# Side-chain preferences of an antibody Fv modelled against CutA1

## The starting interface

The starting design is an antibody Fv that meets its target, the divalent ion tolerance protein CutA1 from Hyphomicrobiales, mainly through CDR-H3. Every structure here is predicted, and every outcome reflects a computed rating of the interface rather than a measurement.

Target: MSTDAAFALVMTTCGGAENARRIAQALVEDRLAACVQILPIESFYRWEDAVQNDQELLLFCKIKRDDYADVEAAILSLHEYVTPEIVEIDISQGAPAYLAWITSATR

Starting design: VH: EVQLVESGAEVKKPGSSVKVSCKASGGTFREAVISWVRQAPGQGLEWMGRILVINGAARYAQKFQGRVTITADESTSTAYMELSSLRSEDTAVYYCARLIIFRGRYRLEYWGQGTTVTVSS VL: QSALTQPASVSGSLGQSVTISCTGTSSDVGNLRALSWYQQHPGKAPNLMIYDNKRASGVSNRFSGSKSGNTASLTISGLQAEDEADYYCSSLDNNPLLVFGGGTKLTVL

Co-folded model of the target and the binder:
Amino acid sequence: MSTDAAFALVMTTCGGAENARRIAQALVEDRLAACVQILPIESFYRWEDAVQNDQELLLFCKIKRDDYADVEAAILSLHEYVTPEIVEIDISQGAPAYLAWITSATR
Amino acid sequence: EVQLVESGAEVKKPGSSVKVSCKASGGTFREAVISWVRQAPGQGLEWMGRILVINGAARYAQKFQGRVTITADESTSTAYMELSSLRSEDTAVYYCARLIIFRGRYRLEYWGQGTTVTVSS
Amino acid sequence: QSALTQPASVSGSLGQSVTISCTGTSSDVGNLRALSWYQQHPGKAPNLMIYDNKRASGVSNRFSGSKSGNTASLTISGLQAEDEADYYCSSLDNNPLLVFGGGTKLTVL
């Protein structure tokens, strides 16, 4: 029985493709993420008492949960937003071979 | 309502430094982002840099890197821009402006009245 | 030289419309991110007019912004004498840092 997940999905959102690719490249090269997927998204959010609508790029980063602080620091160092979205979601279950691959592909 | 009031005009010699102040009122200064923009006589606007008051993080345009320092004092709601090793081509009006920034959205919405700095040889 | 290119001057007659262009000449600014327009009368601070193709608070609906490809346009309809001023575009480069265009002097004839 585990009270903490061993793996996590980190989500972060970029305004431009060059920044998204730089972050994805760096996380994988530094073995902080096993995989980073980049998805074009449409965002709706409130700001200045109005609903805003932006085209953005969402990054899904598959990591070991224990590496989160280093992953966050790497994203902050490269992210062009002043206040970037960086959130972690625990992976409660996964196919065993896939989870083992996350471990083998990371630090 | 946000207001920015800058310090008075300065006359400086080449090689010296100038420090211009920008006192903010209205809004929450801790959350402010303050930019500095200059304009030489008869010339266009030139962005110099900005500071995030909340953590003191400053960024500078490459042209000014190494000569400009932007700081903020939360206790007095005042931002500062210091330009060192002054030359005659640094003669300009120096504006502070509040940068409204969130995600990829940027704009200079509130401006100070400008500070004239004259560097005479 | 600015990576955002504007014509040095534009003129128009009272009541007519004019368009001021702003072109990103490098990949660094070609997407015209956070594109904004400022008006500056002689001796005064710049005034925000348009940001992200929206009018700033208190700005007349005679001013409108648009963007296509690497070029943005500020259109001023129903020209009035008070519109005579310098106009600057600004955009965000890849660092990101703000950059200004070189400015356009509008003369109202």
């Amino acid at each position: 029985m585990s009270t903490d997940a061993a793996f996590a999905l980190v989500m972060t959102t970029c305004g431009g493709a060059e920044n998204a690719r730089r972050i994805a490249q760096a996380l994988v090269e530094d073995r902080l993420a096993a995989c980073v997927q980049i998805l074009p998204i449409e965002s709706f959010y409130r700001w200045e008492d109005a609903v805003q609508n932006d085209q953005e790029l969402l990054l899904f980063c598959k990591i070991k949960r224990d590496d989160y602080a280093d992953v966050e620091a790497a994203i902050l160092s490269l992210h062009e937003y002043v206040t970037p979205e960086i959130v972690e979601i625990d992976i409660s279950q996964g196919a065993p071979a896939y989870l083992a691959w996350i471990t083998s592909a990371t630090r | 309502e946000v207001q920015l009031v800058e310090s008075g005009a300065e006359v400086k010699k080449p090689g010296s430094s100038v420090k211009v102040s920008c006192k903010a009122s209205g809004g929450t200064f801790r959350e402010a982002v303050i930019s500095w923009v200059r304009q030489a006589p008869g010339q266009g606007l030139e962005w110099m840099g900005r500071i995030l008051v909340i953590n003191g993080a400053a960024r500078y345009a490459q042209k000014f890197q190494g000569r400009v320092t932007i700081t903020a004092d939360e206790s007095t709601s005042t931002a500062y821009m210091e330009l060192s090793s002054l030359r005659s081509e640094d003669t300009a009006v120096y504006y502070c402006a509040r940068l409204i920034i969130f995600r990829g959205r940027y704009r200079l919405e509130y401006w100070g009245q400008g500070t004239t700095v004259t560097v005479s040889s | 030289q600015s990576a955002l290119t504007q014509p040095a001057s534009v003129s128009g007659s009272l009541g007519q419309s004019v368009t001021i262009s702003c072109t990103g000449t490098s990949s660094d600014v070609g997407n015209l991110r956070a594109l904004s327009w400022y008006q500056q009368h002689p001796g005064k601070a710049p005034n925000l007019m348009i940001y992200d193709n929206k009018r700033a608070s208190g700005v007349s609906n005679r001013f409108s912004g648009s963007k296509s490809g690497n070029t943005a346009s500020l259109t001023i309809s129903g020209l009035q004498a008070e519109d005579e001023a310098d106009y600057y575009c600004s955009s965000l480069d890849n660092n990101p840092l703000l950059v200004f265009g070189g400015g356009t002097k509008l003369t109202v004839l």

The prefixes H: and L: mark the binder's heavy and light chains, and unprefixed residues belong to the target. Numbering is sequential along each chain.

H:Phe102 lies against Tyr45 and Trp47, and H:Ile100 also meets Trp47. H:Arg103, H:Arg105 and H:Arg107 form salt bridges with Glu56, Asp54 and Glu48, respectively. H:Leu52 and H:Ile101 rest on Val82, and L:Pro96 on Glu80. Each trial is compared with the parent sequence, meaning the best design up to that point.

## CDR-H3 and CDR-L3

Trial 1 makes H:Phe102Pro/H:Arg103Lys, replacing the ring on Tyr45 and Trp47 and the arginine that contacts Tyr45, Tyr81 and Glu56. The variant is a far poorer predicted binder. It cannot be placed reliably on the target, and the effects of the two changes cannot be separated.

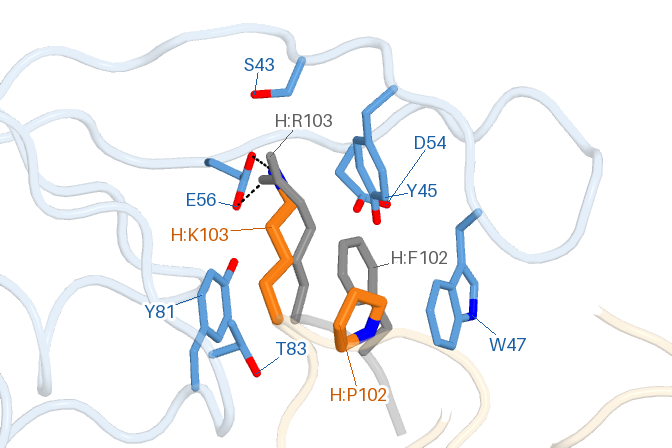
H:Phe102Pro/H:Arg103Lys near Tyr45, Trp47, Glu56 and Tyr81, with old side chains gray, new ones orange and target residues blue. Each close-up shows one of several predicted models, with close polar atoms joined by dashes; a bond that most other predictions lack is treated as absent in the text.

Trial 2, H:Tyr106Met, replaces a ring that only grazes Glu80. The modelled interface improves, and the change is carried forward. Methionine makes no consistent target contact, so the benefit may come from removing a bulky ring that contributes little.

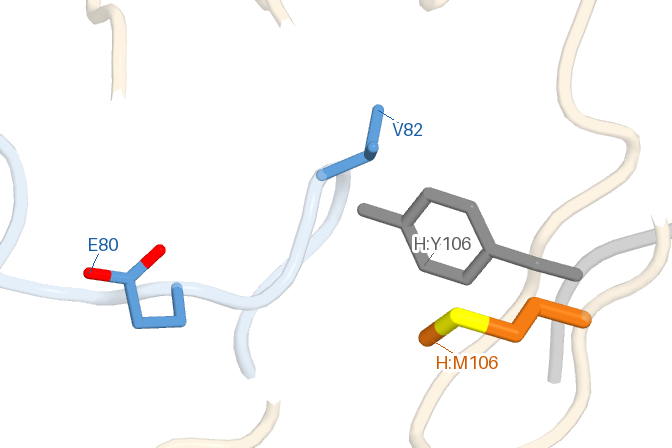
H:Tyr106Met with Glu80 and Val82.

Trial 3 makes H:Phe102Pro/L:Asn94Asp, altering the ring on Tyr45 and Trp47 and a residue whose backbone hydrogen-bonds to that of Ala17. The pair greatly underperforms in silico. The Fv adopts a different pose, with H:Pro102 against Thr83 and L:Asp94 brushing Arg22 and Ser77. Lost aromatic packing is a plausible cause, although the added charge may contribute.

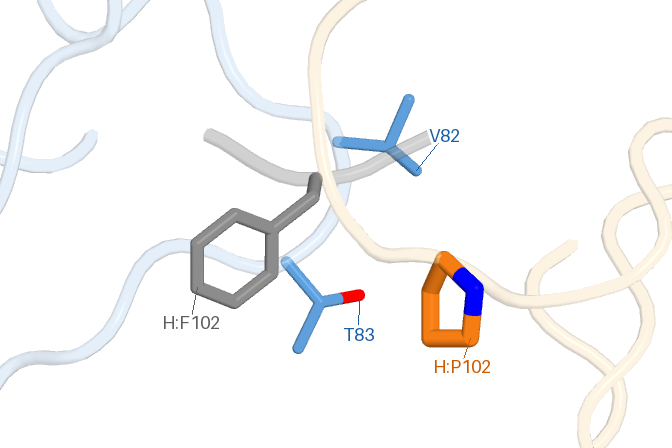
H:Phe102Pro with Val82 and Thr83, the old binder superimposed on the new pose.

In trial 4, H:Met106Gly removes a side chain with no regular target partner. The result is a better predicted binder and becomes the parent sequence. Glycine itself only skims Trp47, but CDR-H2 gains contacts: H:Leu52 meets Glu80, H:Asn55 hydrogen-bonds to the Leu76 backbone, and H:Arg59 pairs with Glu18. Others lapse, including H:Ile101 on Val82. Glycine's small size or backbone freedom probably lets the Fv settle differently.

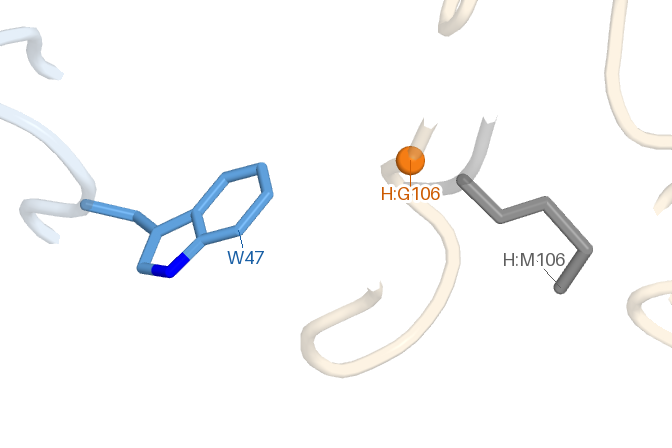
H:Met106Gly beside Trp47.

Trial 5, H:Ile100Val, shortens a residue now in marginal contact with Trp47 and Glu48. The modelled interface is essentially unchanged, and the parent sequence keeps isoleucine. Valine sits against Trp47, suggesting that either branched hydrophobic residue fits.

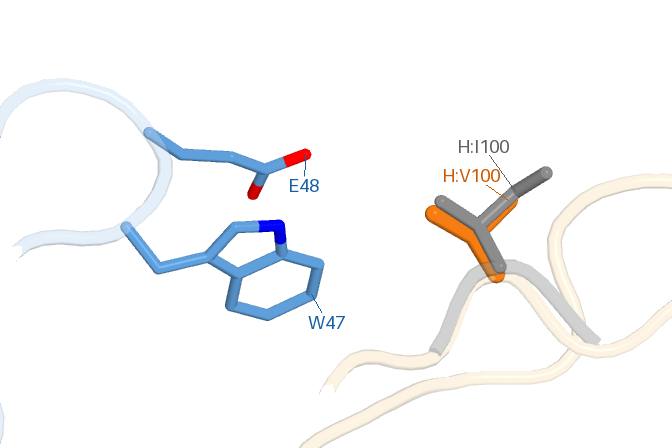
H:Ile100Val with Trp47 and Glu48.

Trial 6 makes L:Asn95Ser, where asparagine lightly touches Gly16, Glu18 and Glu80. The modelled interface deteriorates sharply. Serine hydrogen-bonds to Glu18, but H:Leu52 loses Glu80, H:Asn55 loses Leu76, and L:Lys54 loses its bond to the Glu48 backbone. The local contacts do not explain so large an effect; asparagine may help position the Fv as a whole.

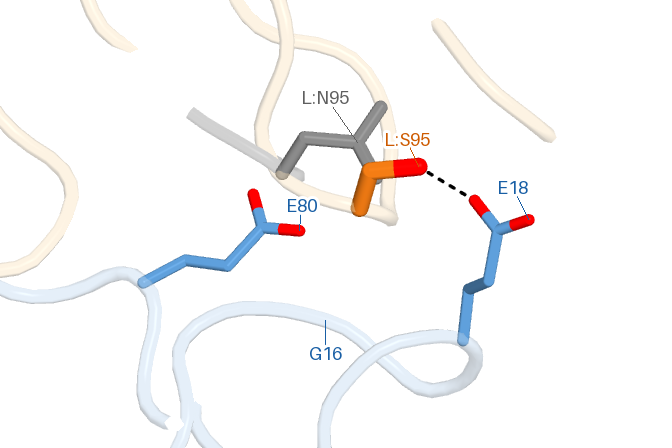
L:Asn95Ser with Gly16, Glu18 and Glu80.

## CDR-H3 at Tyr45 and Trp47

Trial 7 makes H:Arg103Lys alone, at the residue that lies along Tyr45 and Tyr81 and pairs with Glu56. It underperforms in silico. Lysine keeps all these partners, yet the pose shifts and, despite some new contacts, H:Arg50 loses its salt bridge with Glu80. Positive charge alone seems insufficient: arginine's longer reach and flat guanidinium group may set the binding geometry.

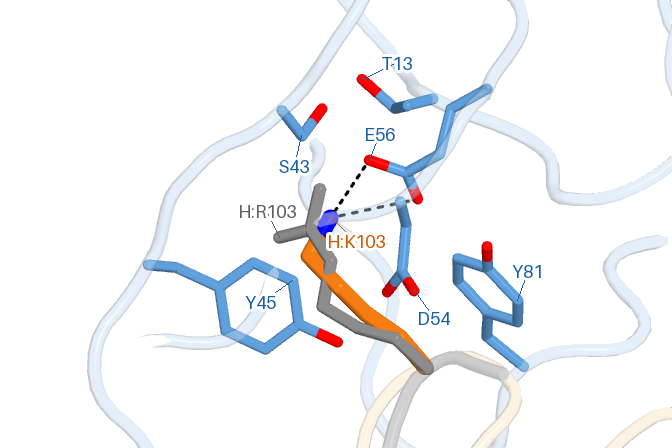
H:Arg103Lys among Tyr45, Asp54, Glu56 and Tyr81.

In trial 8, H:Phe102Trp enlarges the ring that contacts Tyr45, Trp47 and, in this parent sequence, Thr83. The variant is a poorer predicted binder. Tryptophan reaches the same residues, but the CDR-H2 contacts gained in trial 4 disappear. Accommodating the larger ring probably costs fit elsewhere.

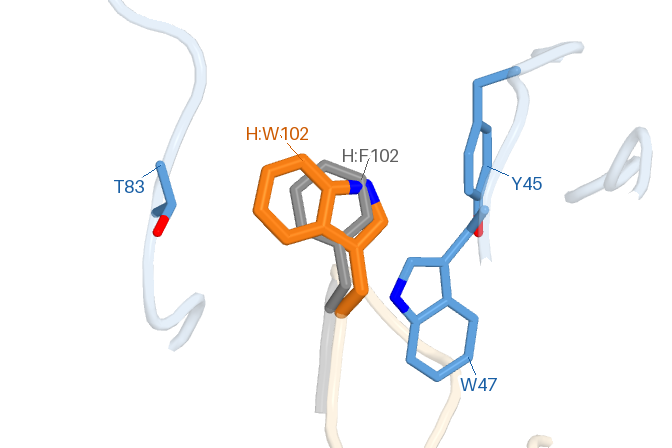
H:Phe102Trp with Tyr45, Trp47 and Thr83.

Trial 9, H:Phe102Tyr, adds a hydroxyl to the same ring on Tyr45, Trp47 and Thr83. It underperforms by a wide margin in silico. Tyrosine retains the aromatic partners but not Thr83, and in the shifted pose H:Arg50 and H:Leu52 leave Glu80. The site likely has no comfortable place for a polar ring tip.

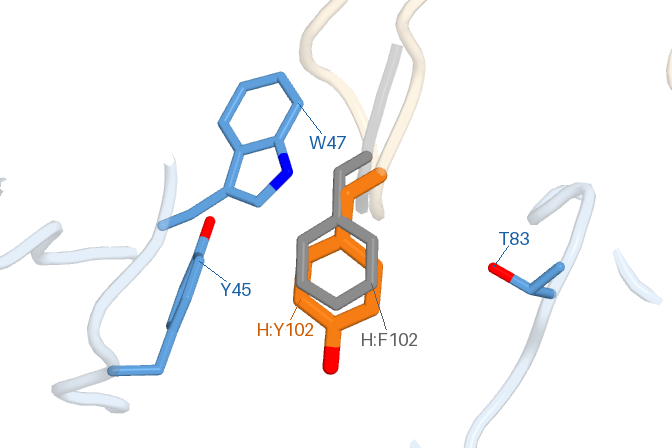
H:Phe102Tyr with Tyr45, Trp47 and Thr83.

Trial 10 makes H:Arg103His/H:Arg105Val. The first arginine contacts Tyr45, Tyr81 and Glu56, while the second lies on Trp47, bonds to the Asn53 backbone and pairs with Asp54. The modelled interface deteriorates. Histidine keeps the tyrosine contacts and hydrogen-bonds to Glu56, and valine meets Trp47 and Gln52. Packing survives where the salt bridges do not, which suggests that this acidic stretch favors positive charge, though neither change is isolated.

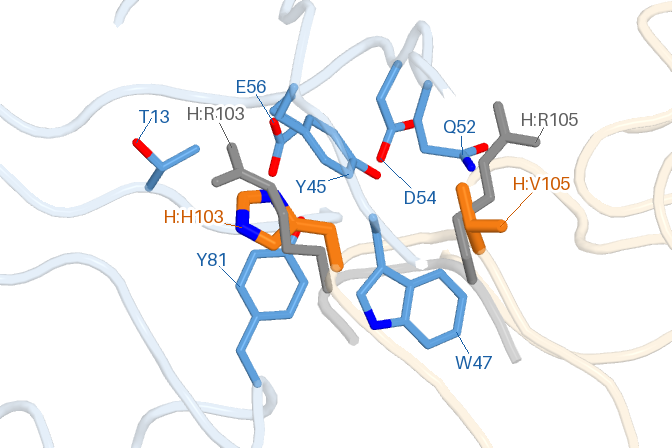
H:Arg103His/H:Arg105Val with Tyr45, Trp47, Gln52, Asp54, Glu56 and Tyr81.

In trial 11, H:Gly106Ser adds a small side chain where glycine just reaches Trp47. This yields a poorer predicted binder. Serine finds no lasting partner, and although the light chain gains backbone hydrogen bonds, the CDR-H2 contacts that arrived with glycine vanish. Even a small side chain appears to disturb that arrangement.

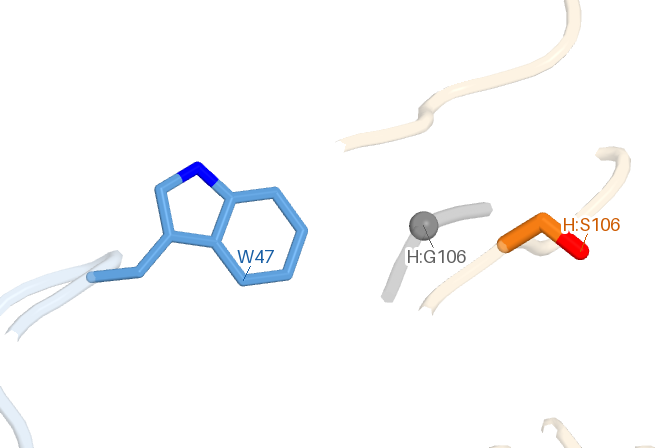
H:Gly106Ser beside Trp47.

## CDR-H2 and CDR-H3

Trial 12, H:Asn55Glu, replaces a residue that hydrogen-bonds to the backbone of Leu76 and His79. The change underperforms in silico. Glutamate holds no stable contact, the pose shifts, and the salt bridges from H:Arg50 to Glu80 and H:Arg59 to Glu18 break. Its carboxylate cannot donate hydrogen bonds as an amide does, and its charge probably suits this acidic surface poorly.

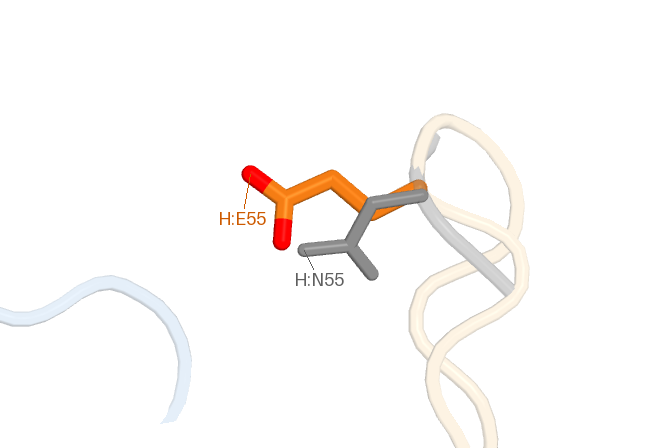
H:Asn55Glu, with the old binder superimposed on the new pose.

Trial 13 applies H:Phe102Pro/L:Asn94Asp to the current parent sequence, in which the ring meets Tyr45, Trp47 and Thr83 and the asparagine's backbone bonds to that of Gly16. The modelled interface deteriorates severely, and no dependable pose emerges. Glycine at H:106 evidently does not make this pair tolerable.

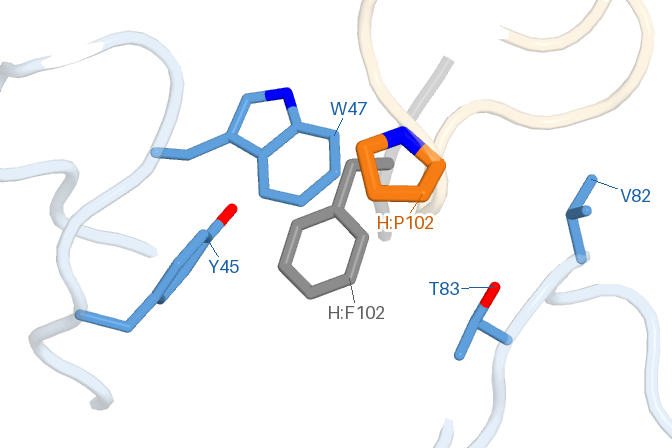
H:Phe102Pro with Tyr45, Trp47, Val82 and Thr83.

Trial 14 makes H:Arg50Lys/H:Gly106Pro, altering a salt-bridge partner of Glu80 and the glycine at the edge of Trp47. The variant is a much poorer predicted binder. Lysine has no settled contact, proline meets Val82, and in the shifted pose H:Arg105 leaves Trp47 and Asn53. The lost salt bridge, a stiffer loop or both could be responsible.

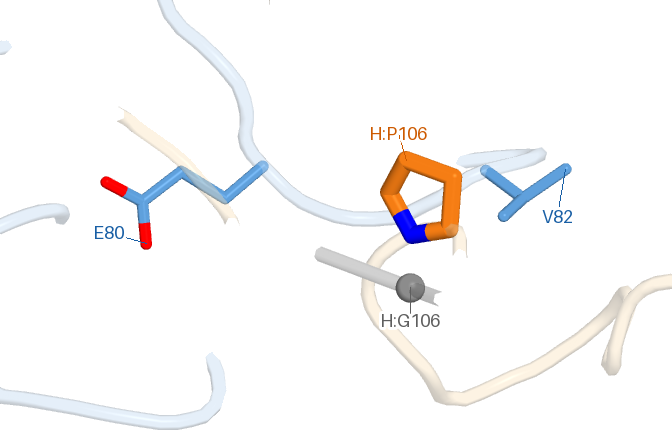
H:Gly106Pro with Glu80 and Val82, the old binder superimposed on the new pose.

In trial 15, H:Arg103Trp puts an aromatic ring in place of the arginine on Tyr45, Tyr81 and Glu56. It heavily underperforms in silico. Tryptophan still contacts the tyrosines and bonds to the Thr83 backbone, but the Glu56 salt bridge is gone, the pose shifts and CDR-H2 loses contacts. Aromatic packing apparently cannot replace arginine's combination of shape and charge.

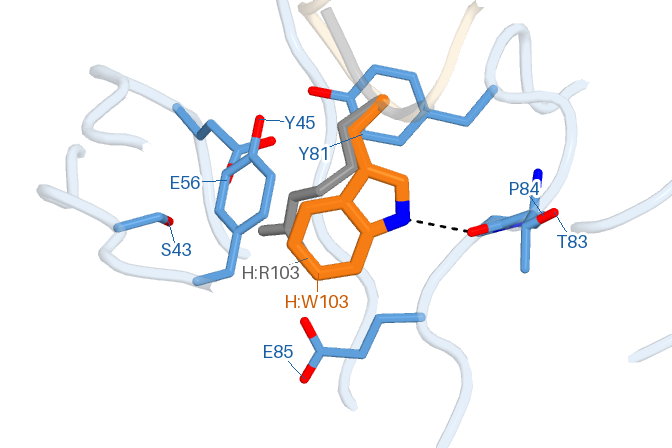
H:Arg103Trp with Tyr45, Glu56, Tyr81 and Thr83.

Trial 16 makes H:Phe102Pro/H:Gly106Tyr, exchanging the ring on Tyr45, Trp47 and Thr83 and restoring tyrosine where glycine grazes Trp47. The result is a far poorer predicted binder with no reliable placement. Either change could contribute, since one removes aromatic packing and the other reverses trials 2 and 4.

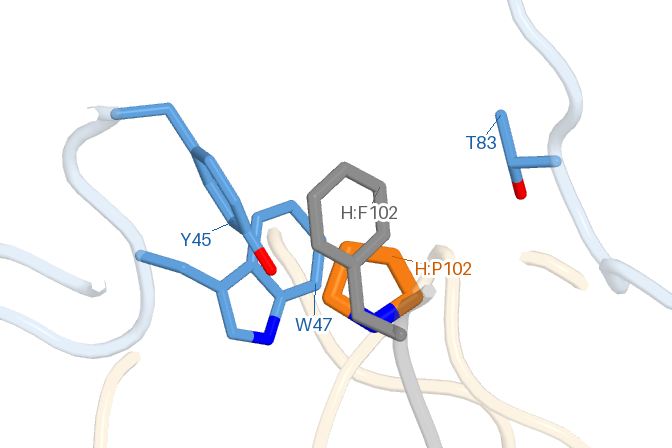
H:Phe102Pro with Tyr45, Trp47 and Thr83.

## CDR-H1 and CDR-L3

Trial 17 makes H:Glu31Met/L:Pro96Leu, where glutamate hardly reaches Val82 and proline rests on Tyr81. The pair outperforms the parent sequence in silico, and both changes are carried forward. Methionine lies against Val82, while leucine spans Gly15 and Tyr81. L:Arg33 gains a hydrogen bond to the Gly15 backbone and L:Asn95 to those of Ala17 and Glu18, although some contacts go, including H:Phe102 on Thr83. Fuller nonpolar packing is a likely reason, but neither change can be credited alone.

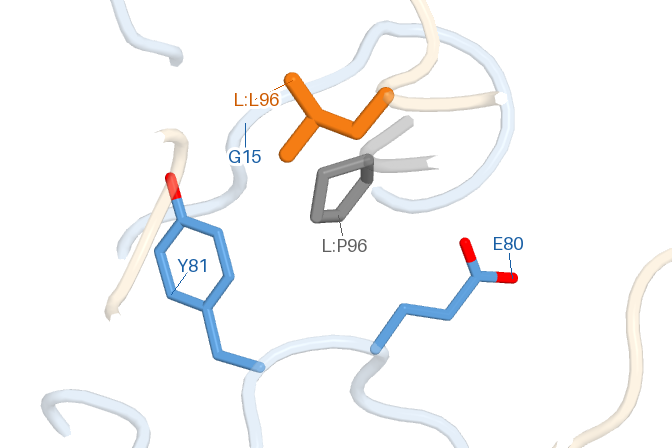
L:Pro96Leu with Gly15, Glu80 and Tyr81.

Trial 18, L:Asn95His, replaces an asparagine that now bonds to the backbone of Ala17 and Glu18 and to the Glu18 side chain. The modelled interface deteriorates. Histidine merely brushes Glu80, and L:Arg33 loses its bond to Gly15. Together with the serine variant, this suggests that the site needs the amide's particular length and hydrogen-bonding pattern.

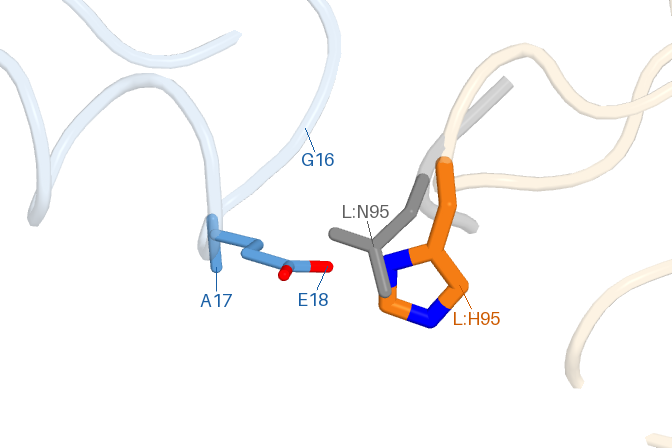
L:Asn95His with Gly16, Ala17 and Glu18.

## The whole interface

The best design comes from trial 17 and differs from the start by H:Glu31Met/H:Tyr106Gly/L:Pro96Leu. It is a far better predicted binder than the starting design, and its interface is modelled with confidence.

Final design: VH: EVQLVESGAEVKKPGSSVKVSCKASGGTFRMAVISWVRQAPGQGLEWMGRILVINGAARYAQKFQGRVTITADESTSTAYMELSSLRSEDTAVYYCARLIIFRGRGRLEYWGQGTTVTVSS VL: QSALTQPASVSGSLGQSVTISCTGTSSDVGNLRALSWYQQHPGKAPNLMIYDNKRASGVSNRFSGSKSGNTASLTISGLQAEDEADYYCSSLDNNLLLVFGGGTKLTVL

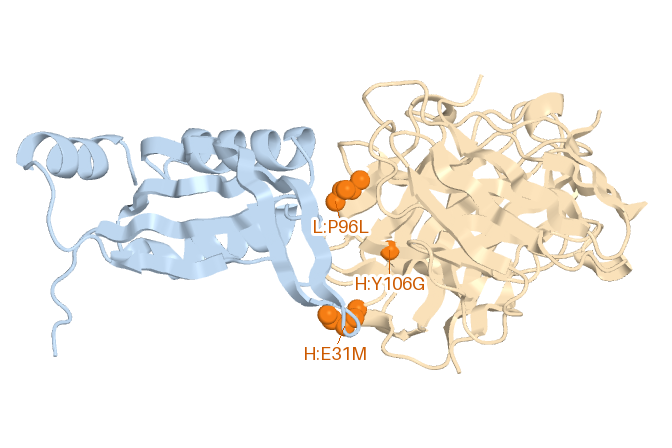
The final complex, with the target pale blue, the binder pale orange and side chains that differ from the start as orange spheres.

The predictions favor a binder that covers the target's aromatic residues and pairs with the acidic ones around them. In CDR-H3, that means phenylalanine at H:102 against Tyr45 and Trp47, and arginines at H:103, H:105 and H:107 facing Glu56, Asp54 and Glu48. Glycine is preferred at H:106, and either isoleucine or valine serves at H:100.

Around this core, the favored design uses H:Arg50 and H:Arg59 to engage Glu80 and Glu18, and asparagines at H:55 and L:95 to hydrogen-bond to the target's backbone. Nonpolar side chains at H:31 and H:52 cover Val82, and leucine at L:96 covers Gly15 and Tyr81.

The predictions disfavor a larger or more polar ring at H:102, every combination tried with proline there, lysine or tryptophan at H:103, a side chain at H:106, glutamate at H:55, and serine or histidine at L:95. Even conservative changes that keep their local partners can cost contacts in another loop, so each is best judged across the whole modelled interface.